# Fitting a nanobody to a Psychrobacter DUF3969 protein

How do you cover a greasy patch without stranding the polar groups around it? That is the problem posed by this site on a DUF3969 domain-containing protein from Psychrobacter. Its helices mix leucines and isoleucines with glutamines and charged side chains, which need new partners if a binder displaces their water.

Nothing here is measured experimentally: all structures and effects on binding are computational predictions.

The target sequence: MNSNDMIVSTFLIGIIRLLRLGEISIDQAHFLIFCPGALSRIEENNDLKGLAPIITQALELEDILSILGIEKYQQELTQLEQILVKRLTFDGHEFL

The starting nanobody: EVQLVESGGGLVQAGGSLRLSCVASGITIESTFMAWYRQPPGNERDWVATISRNQTTYADSVKGRFTVSRDNAKNTLYLQMNSLEPEDTATYYCWDFVRDIWGQGTLVTVSS

The two are predicted to dock like this:
């Protein structure tokens, strides 16, 4: 995992935590990172394109909330956060 | 040790169907975030589909034709490919997002 991937992965964890706490709305998260424009930039960047699939799943969060409700939405947020944390900790990187 | 082993590739005519398998060992596929990628001859790997516990997502080029699923009892990820086209010709890989581990790939050739 390279440093740019680590920075963006950490940013994603932060956004997801703020969503879980209700401190930002899903519309604010879409404005920041969970949008097609940001996904395109991620896909075009060799350092970051490994993150494209999880961002693509995050694009569905608004529909999960509106169609399946708050419980399913919070479950999905928790899963995405756990996956990103496991990714950051698995490769054995030392954080300076 | 974590290993991913793909199988089920082969030669198929356009309009045909094929199902790929990815058998995992050393991890539980239900607890991770898995994806299918493909590498067309002479090109870079392209994302095809992703599966997590709760949802699946697909590249626009394969929506409606490909379906990803899993069998947790067999610890196996599947890619069902229908209505195959010559541009689907590629080596197909499964990938574990968490550990950044790839399988060896399985070749799919779609003839016109």
């Amino acid at each position: 995992m390279n440093s740019n991937d680590m920075i963006v992965s950490t940013f994603l964890i932060g956004i997801i935590r703020l969503l879980r706490l209700g401190e930002i709305s899903i519309d604010q998260a879409h404005f920041l990172i969970f949008c097609p424009g940001a996904l395109s930039r991620i896909e075009e960047n060799n350092d970051l394109k490994g993150l494209a699939p999880i961002i693509t799943q995050a694009l569905e969060l608004e529909d999960i909330l509106s169609i399946l409700g708050i419980e399913k939405y919070q479950q999905e947020l928790t899963q995405l956060e756990q996956i990103l944390v496991k990714r950051l900790t698995f490769d054995g990187h030392e954080f300076l | 040790e974590v290993q991913l082993v793909e199988s089920g590739g082969g030669l198929v005519q356009a309009g045909g169907s094929l199902r790929l398998s990815c058998v995992a060992s050393g991890i539980t596929i239900e607890s991770t975030f898995m994806a299918w990628y493909r590498q067309p001859p002479g090109n870079e790997r392209d994302w095809v589909a992703t599966i997590s516990r709760n949802q699946t997502t697909y590249a626009d080029s394969v929506k409606g034709r490909f379906t990803v699923s899993r069998d947790n009892a067999k610890n196996t990820l599947y890619l069902q490919m229908n209505s195959l086209e010559p541009e689907d010709t590629a080596t197909y890989y499964c990938w574990d997002f968490v550990r950044d581990i790839w399988g060896q790939g399985t070749l799919v050739t779609v003839s016109s």

At the start, binder F33 in CDR1 and F97 in CDR3 lie against target I54 and I83. In CDR2, binder S52, N54 and Q55 form hydrogen bonds among target Q57, E76 and Q79. Each variant builds on the best design so far, and numbering runs sequentially along each chain.

## S52L + Q55S

What consequence does S52L + Q55S have for binding? Predicted binding becomes much stronger, and both mutations carry forward.

Binder position 52 trades a hydrogen bond to target Q57 for packing against Q79, L80 and I83. Binder S55 still bonds to target E76 but releases Q57, which finds new partners in binder T50 and T57. Burying leucine while keeping the polar groups paired plausibly explains the gain, though neither mutation is tested alone.

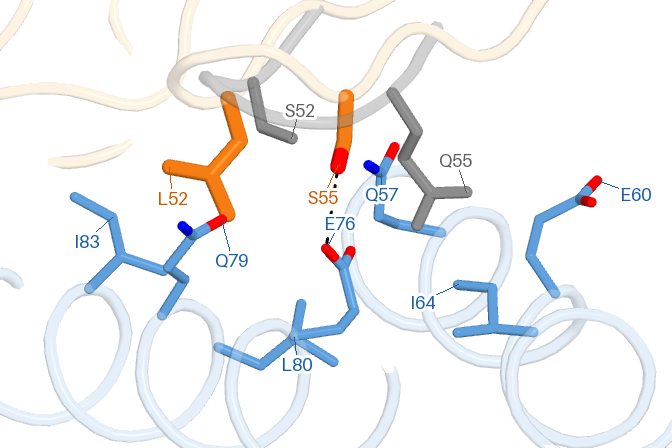
S52L and Q55S near target Q57, E76, Q79, L80 and I83, with old side chains gray, new ones orange and target residues blue. Each close-up shows one of several predicted models, with close polar atoms joined by dashes; the description keeps to bonds found in a majority of the models.

## R53Y + V98L

Is the binder improved by R53Y + V98L? It appears not; predicted binding worsens sharply.

Beforehand, binder R53 rests against target Q79, and binder V98 sits among target I83, K86, R87 and F90. The variant cannot be placed reliably, so the idea that leucine outgrows valine's niche remains a guess.

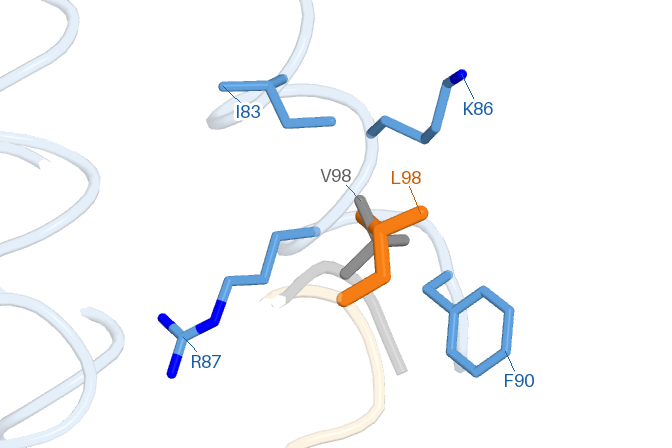
V98L with target I83, K86, R87 and F90.

## F33Y + V98W

Does binding survive F33Y + V98W intact? No, it is predicted to weaken greatly.

Tyrosine adds a hydroxyl to a binder ring that lies against target P53, I54, Q57 and I83, while tryptophan greatly enlarges binder position 98. Either a buried hydroxyl or crowding could be costly, but no dependable structure emerges to show which.

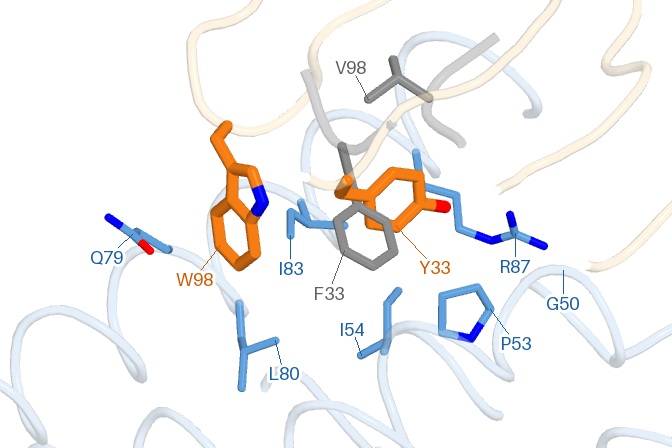
F33Y and V98W near target P53, I54, I83 and R87.

## S31D + F97W

Rank S31D + F97W against the best design so far: which binds more strongly? Neither; they look equivalent in the predictions, and the mutations are not kept.

Binder position 31 bonds to target K86 through its backbone with either side chain. Binder W97 retains target I54, I83, L84 and R87, exchanging the L51 contact and a hydrogen bond to R87 for packing against P53 and a bond to the G50 backbone. This hydrophobic patch seems to accept a larger aromatic ring.

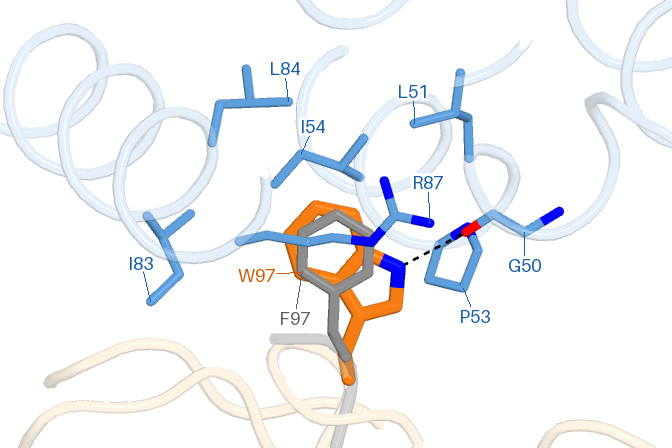
F97W among target G50, L51, P53, I54, I83, L84 and R87.

## F97I + R99K

Does F97I + R99K do anything to binding at all? Yes, it weakens predicted binding severely.

Binder F97 normally spans target L51, I54, I83, L84 and R87, and binder R99 leans on target F90. The replacements preserve greasiness and charge, respectively, but each removes a flat group. Shape may therefore matter, although the new contacts are uncertain.

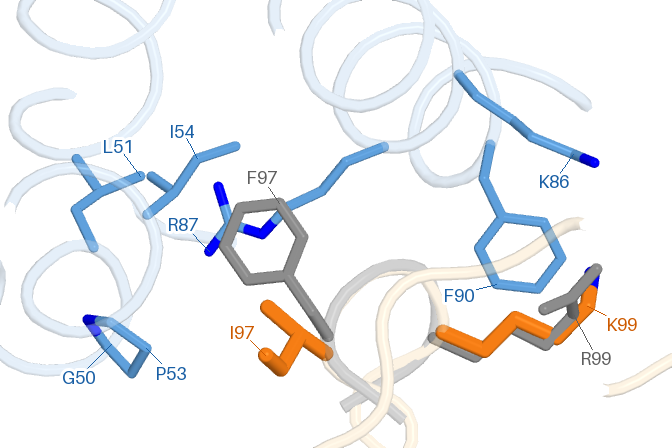
F97I and R99K overlaid on the earlier design's pose, near target L51, I54, R87 and F90.

## L52S + S55R

What does L52S + S55R do to binding? Computed binding becomes much weaker.

Binder R55 forms salt bridges with target E60 and E76, and binder S52 hydrogen-bonds to target Q57 and Q79. However, leucine's packing against target L80 and I83 disappears, the nanobody shifts, and binder S31 and T50 lose their hydrogen bonds. Salt bridges compete with water, and these apparently cannot repay the losses.

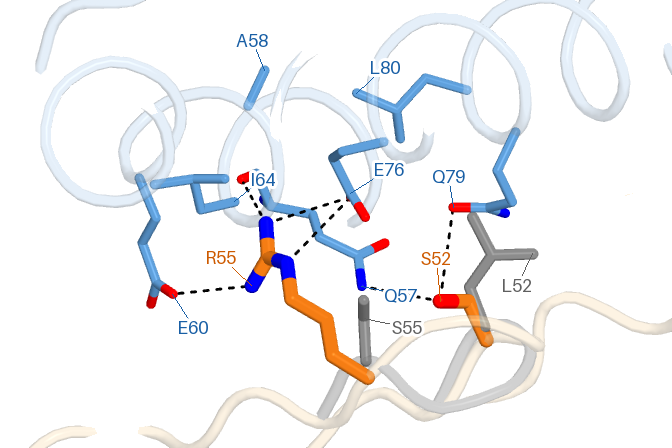
L52S and S55R with target Q57, E60, E76, Q79 and L80.

## F33L + S55T

Is the binder improved by F33L + S55T? It appears so: predicted binding strengthens, and both mutations are kept.

Binder L33 holds only target P53, giving up I54, Q57 and I83. Binder T55 keeps the hydrogen bond to target E76, adds packing there, and bonds through its backbone to target Q57. Threonine's extra methyl may seat CDR2 more snugly, though the smaller leucine could also contribute.

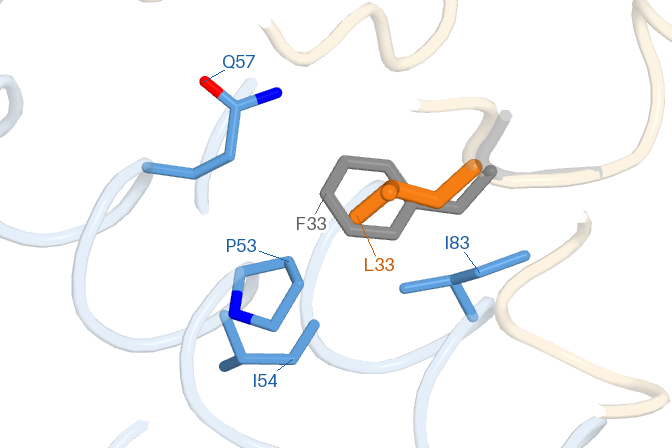
F33L with target P53, I54, Q57 and I83.

## R53G + N54E

Does binding survive R53G + N54E intact? Yes, and it is predicted to improve, so both mutations carry forward.

Binder G53 only grazes target Q79, where arginine packed. Binder E54 just reaches target K72, whereas N54 had no consistent partner in the preceding design. These contacts do not explain the gain; glycine's backbone freedom or a more negative loop near that lysine might.

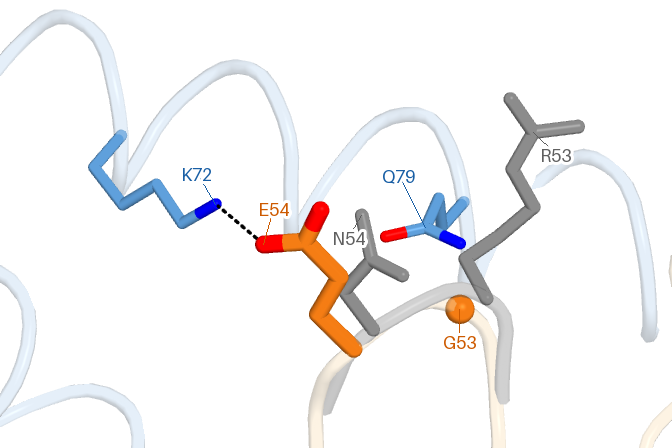
R53G and N54E with target K72 and Q79.

## S31Y + L52F

Which binds more strongly, S31Y + L52F or the best design so far? The best design so far does, by a wide predicted margin.

Binder F52 meets the same target residues as leucine: Q79, L80 and I83. Binder Y31 loses the backbone bond to target K86 and merely brushes the surface, while binder V98 parts from target F90. The added bulk may unsettle the fit.

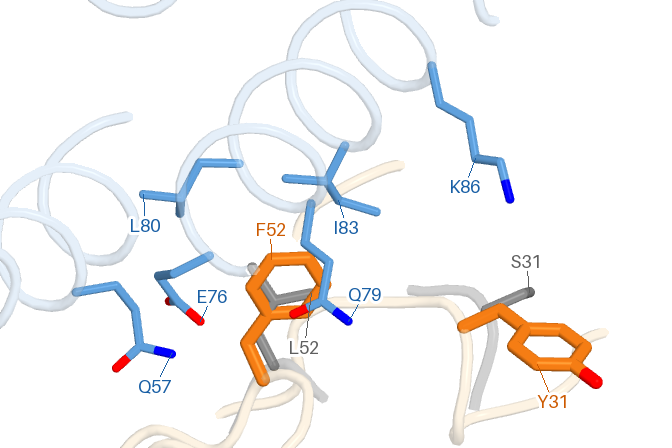
S31Y and L52F near target Q79, L80, I83 and K86.

## L52Q + F97M

Does L52Q + F97M affect binding at all? Yes, modelled binding falls steeply, and the complex has no trustworthy arrangement.

Glutamine brings a polar amide to the binder position facing target L80 and I83, and methionine replaces the rigid ring beside target L51 and I54 with a flexible chain. Either could undermine hydrophobic packing.

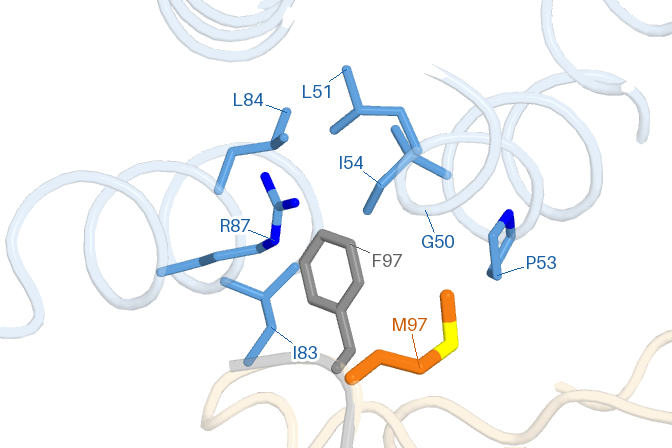
F97M overlaid on the earlier design's pose, near target L51, I54, I83 and R87.

## T32V + F97P

What consequence does T32V + F97P have? Predicted binding becomes far weaker.

Binder T32 only skims target I83, so suspicion falls on F97P. Proline removes the aromatic ring and constrains a backbone that had bonded to target R87. Without a reliable structure, that remains an inference.

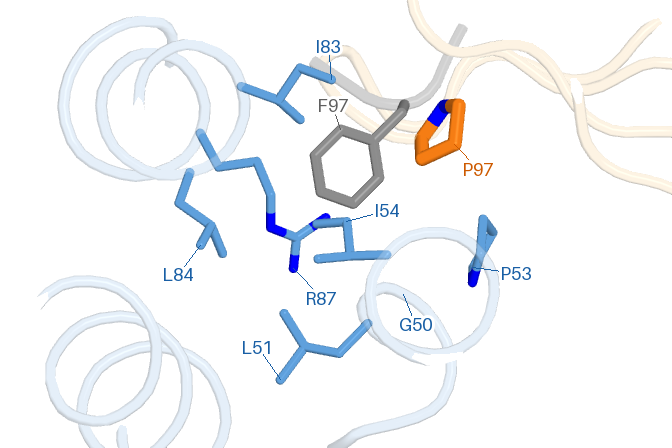
F97P with target L51, I54, I83 and R87.

## T55S + V98D

Is the binder improved by T55S + V98D? It appears not; computed binding is much worse, and the placement is uncertain.

Serine served at binder position 55 earlier, which makes V98D the likelier cause. Although target K86 and R87 are positive, binder V98 also lies against target I83 and F90, where burying a carboxylate would probably be expensive.

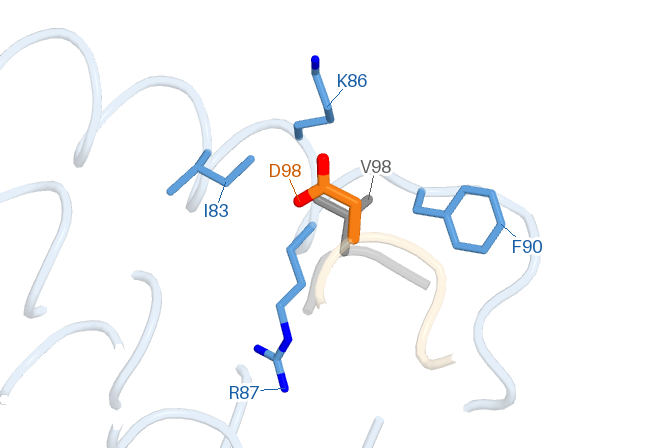
V98D overlaid on the earlier design's pose, with target I83, K86, R87 and F90.

## T55A + F97L

Does binding survive T55A + F97L intact? No, it weakens greatly in the prediction, which offers no settled complex.

Alanine lacks the hydroxyl that binder T55 offers target E76. Leucine keeps binder position 97 hydrophobic but may cover the patch around target I54 less well than a ring. The two effects cannot be separated.

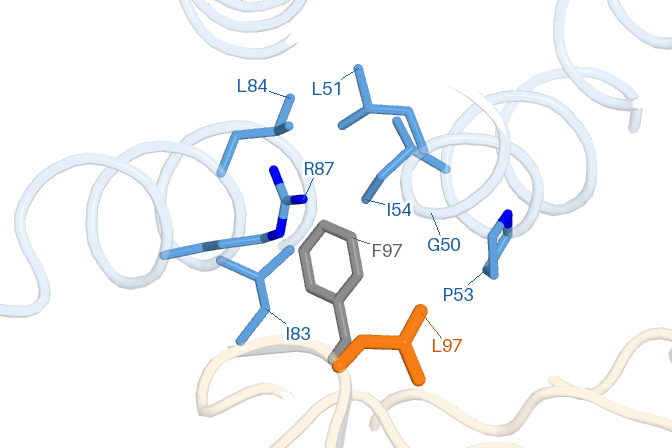
F97L overlaid on the earlier design's pose, near target L51, I54, I83 and R87.

## L33K + L52Y

Rank L33K + L52Y against the best design so far: which binds more strongly? The best design so far is predicted to be far stronger.

Lysine puts a charge where binder L33 touches target P53, and tyrosine puts a bulky phenol where binder L52 meets target L80 and I83. Both seem poor matches, though the variant's own contacts are unresolved.

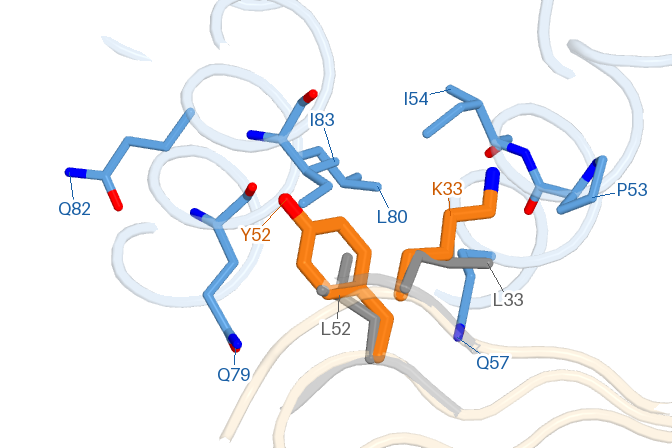
L33K and L52Y overlaid on the earlier design's pose, near target P53, Q79, L80 and I83.

## T57P + D100V

Does T57P + D100V do anything to binding? Yes, it is expected to weaken it greatly.

Binder P57 retains target Q57 and E60 and adds T56, while binder V100 grazes target R87 from a previously unengaged position. Elsewhere, binder L52 loses target I83, and binder V98 loses target R87. The mutations may distort the loops that present these hydrophobic residues.

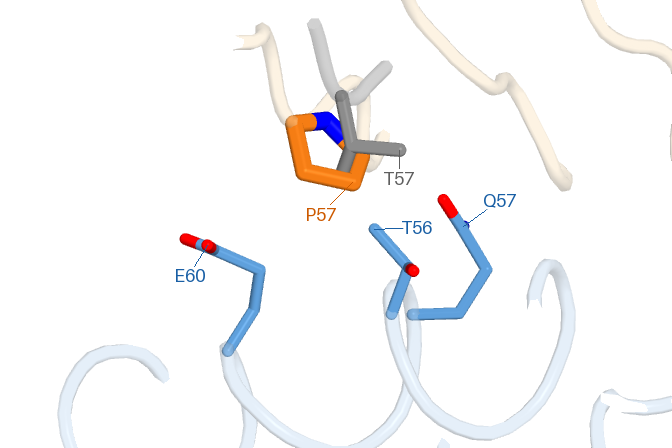
T57P with target T56, Q57 and E60.

## T50A + E54Y

What consequence does T50A + E54Y have for binding? Predicted binding becomes weaker.

Binder position 50 switches from target Q57 to P53, binder Y54 finds no stable partner, and binder L52 loses target L80. Altered CDR2 packing or the missing negative charge near target K72 could account for the decline.

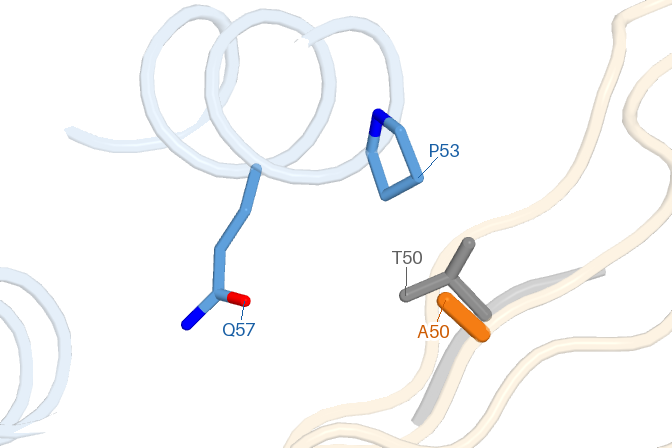
T50A with target P53 and Q57.

## What this target wants from a binder

The best design overall carries F33L + S52L + R53G + N54E + Q55T. It is predicted to bind far more strongly than the start, with a confidently modelled interface.

Its sequence: EVQLVESGGGLVQAGGSLRLSCVASGITIESTLMAWYRQPPGNERDWVATILGETTTYADSVKGRFTVSRDNAKNTLYLQMNSLEPEDTATYYCWDFVRDIWGQGTLVTVSS

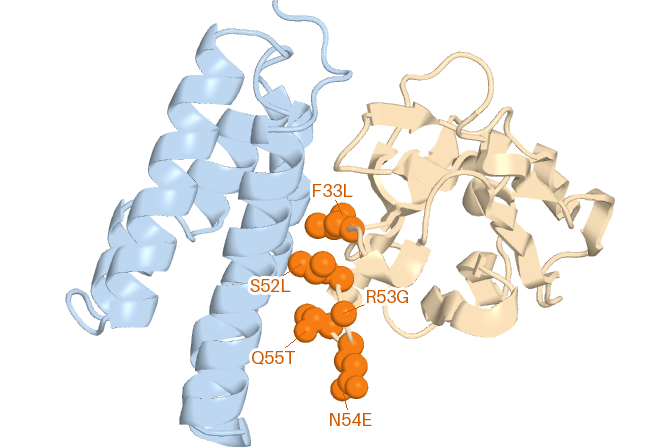
The final complex, with the target pale blue, the binder pale orange and side chains that differ from the start as orange spheres.

The predictions favor closely fitted hydrophobic side chains around target I83: leucine at binder position 52, compact valine at 98, and an aromatic ring at 97, where phenylalanine and tryptophan both appear acceptable. Binder L33 against target P53 and binder R99 against target F90 flank this core.

At the polar rim, they favor threonine at binder position 55 to engage target E76 and Q57, supported by binder T50 and T57, along with a backbone bond from binder position 31 to target K86. Binder G53 and E54 are favored as a pair despite little direct contact.

They disfavor variants that remove the ring at binder position 97, enlarge or charge 98, make 52 polar or aromatic, or put proline at 57. Because the mutations come in pairs, these warnings are firmest where they recur, at binder positions 52, 97 and 98.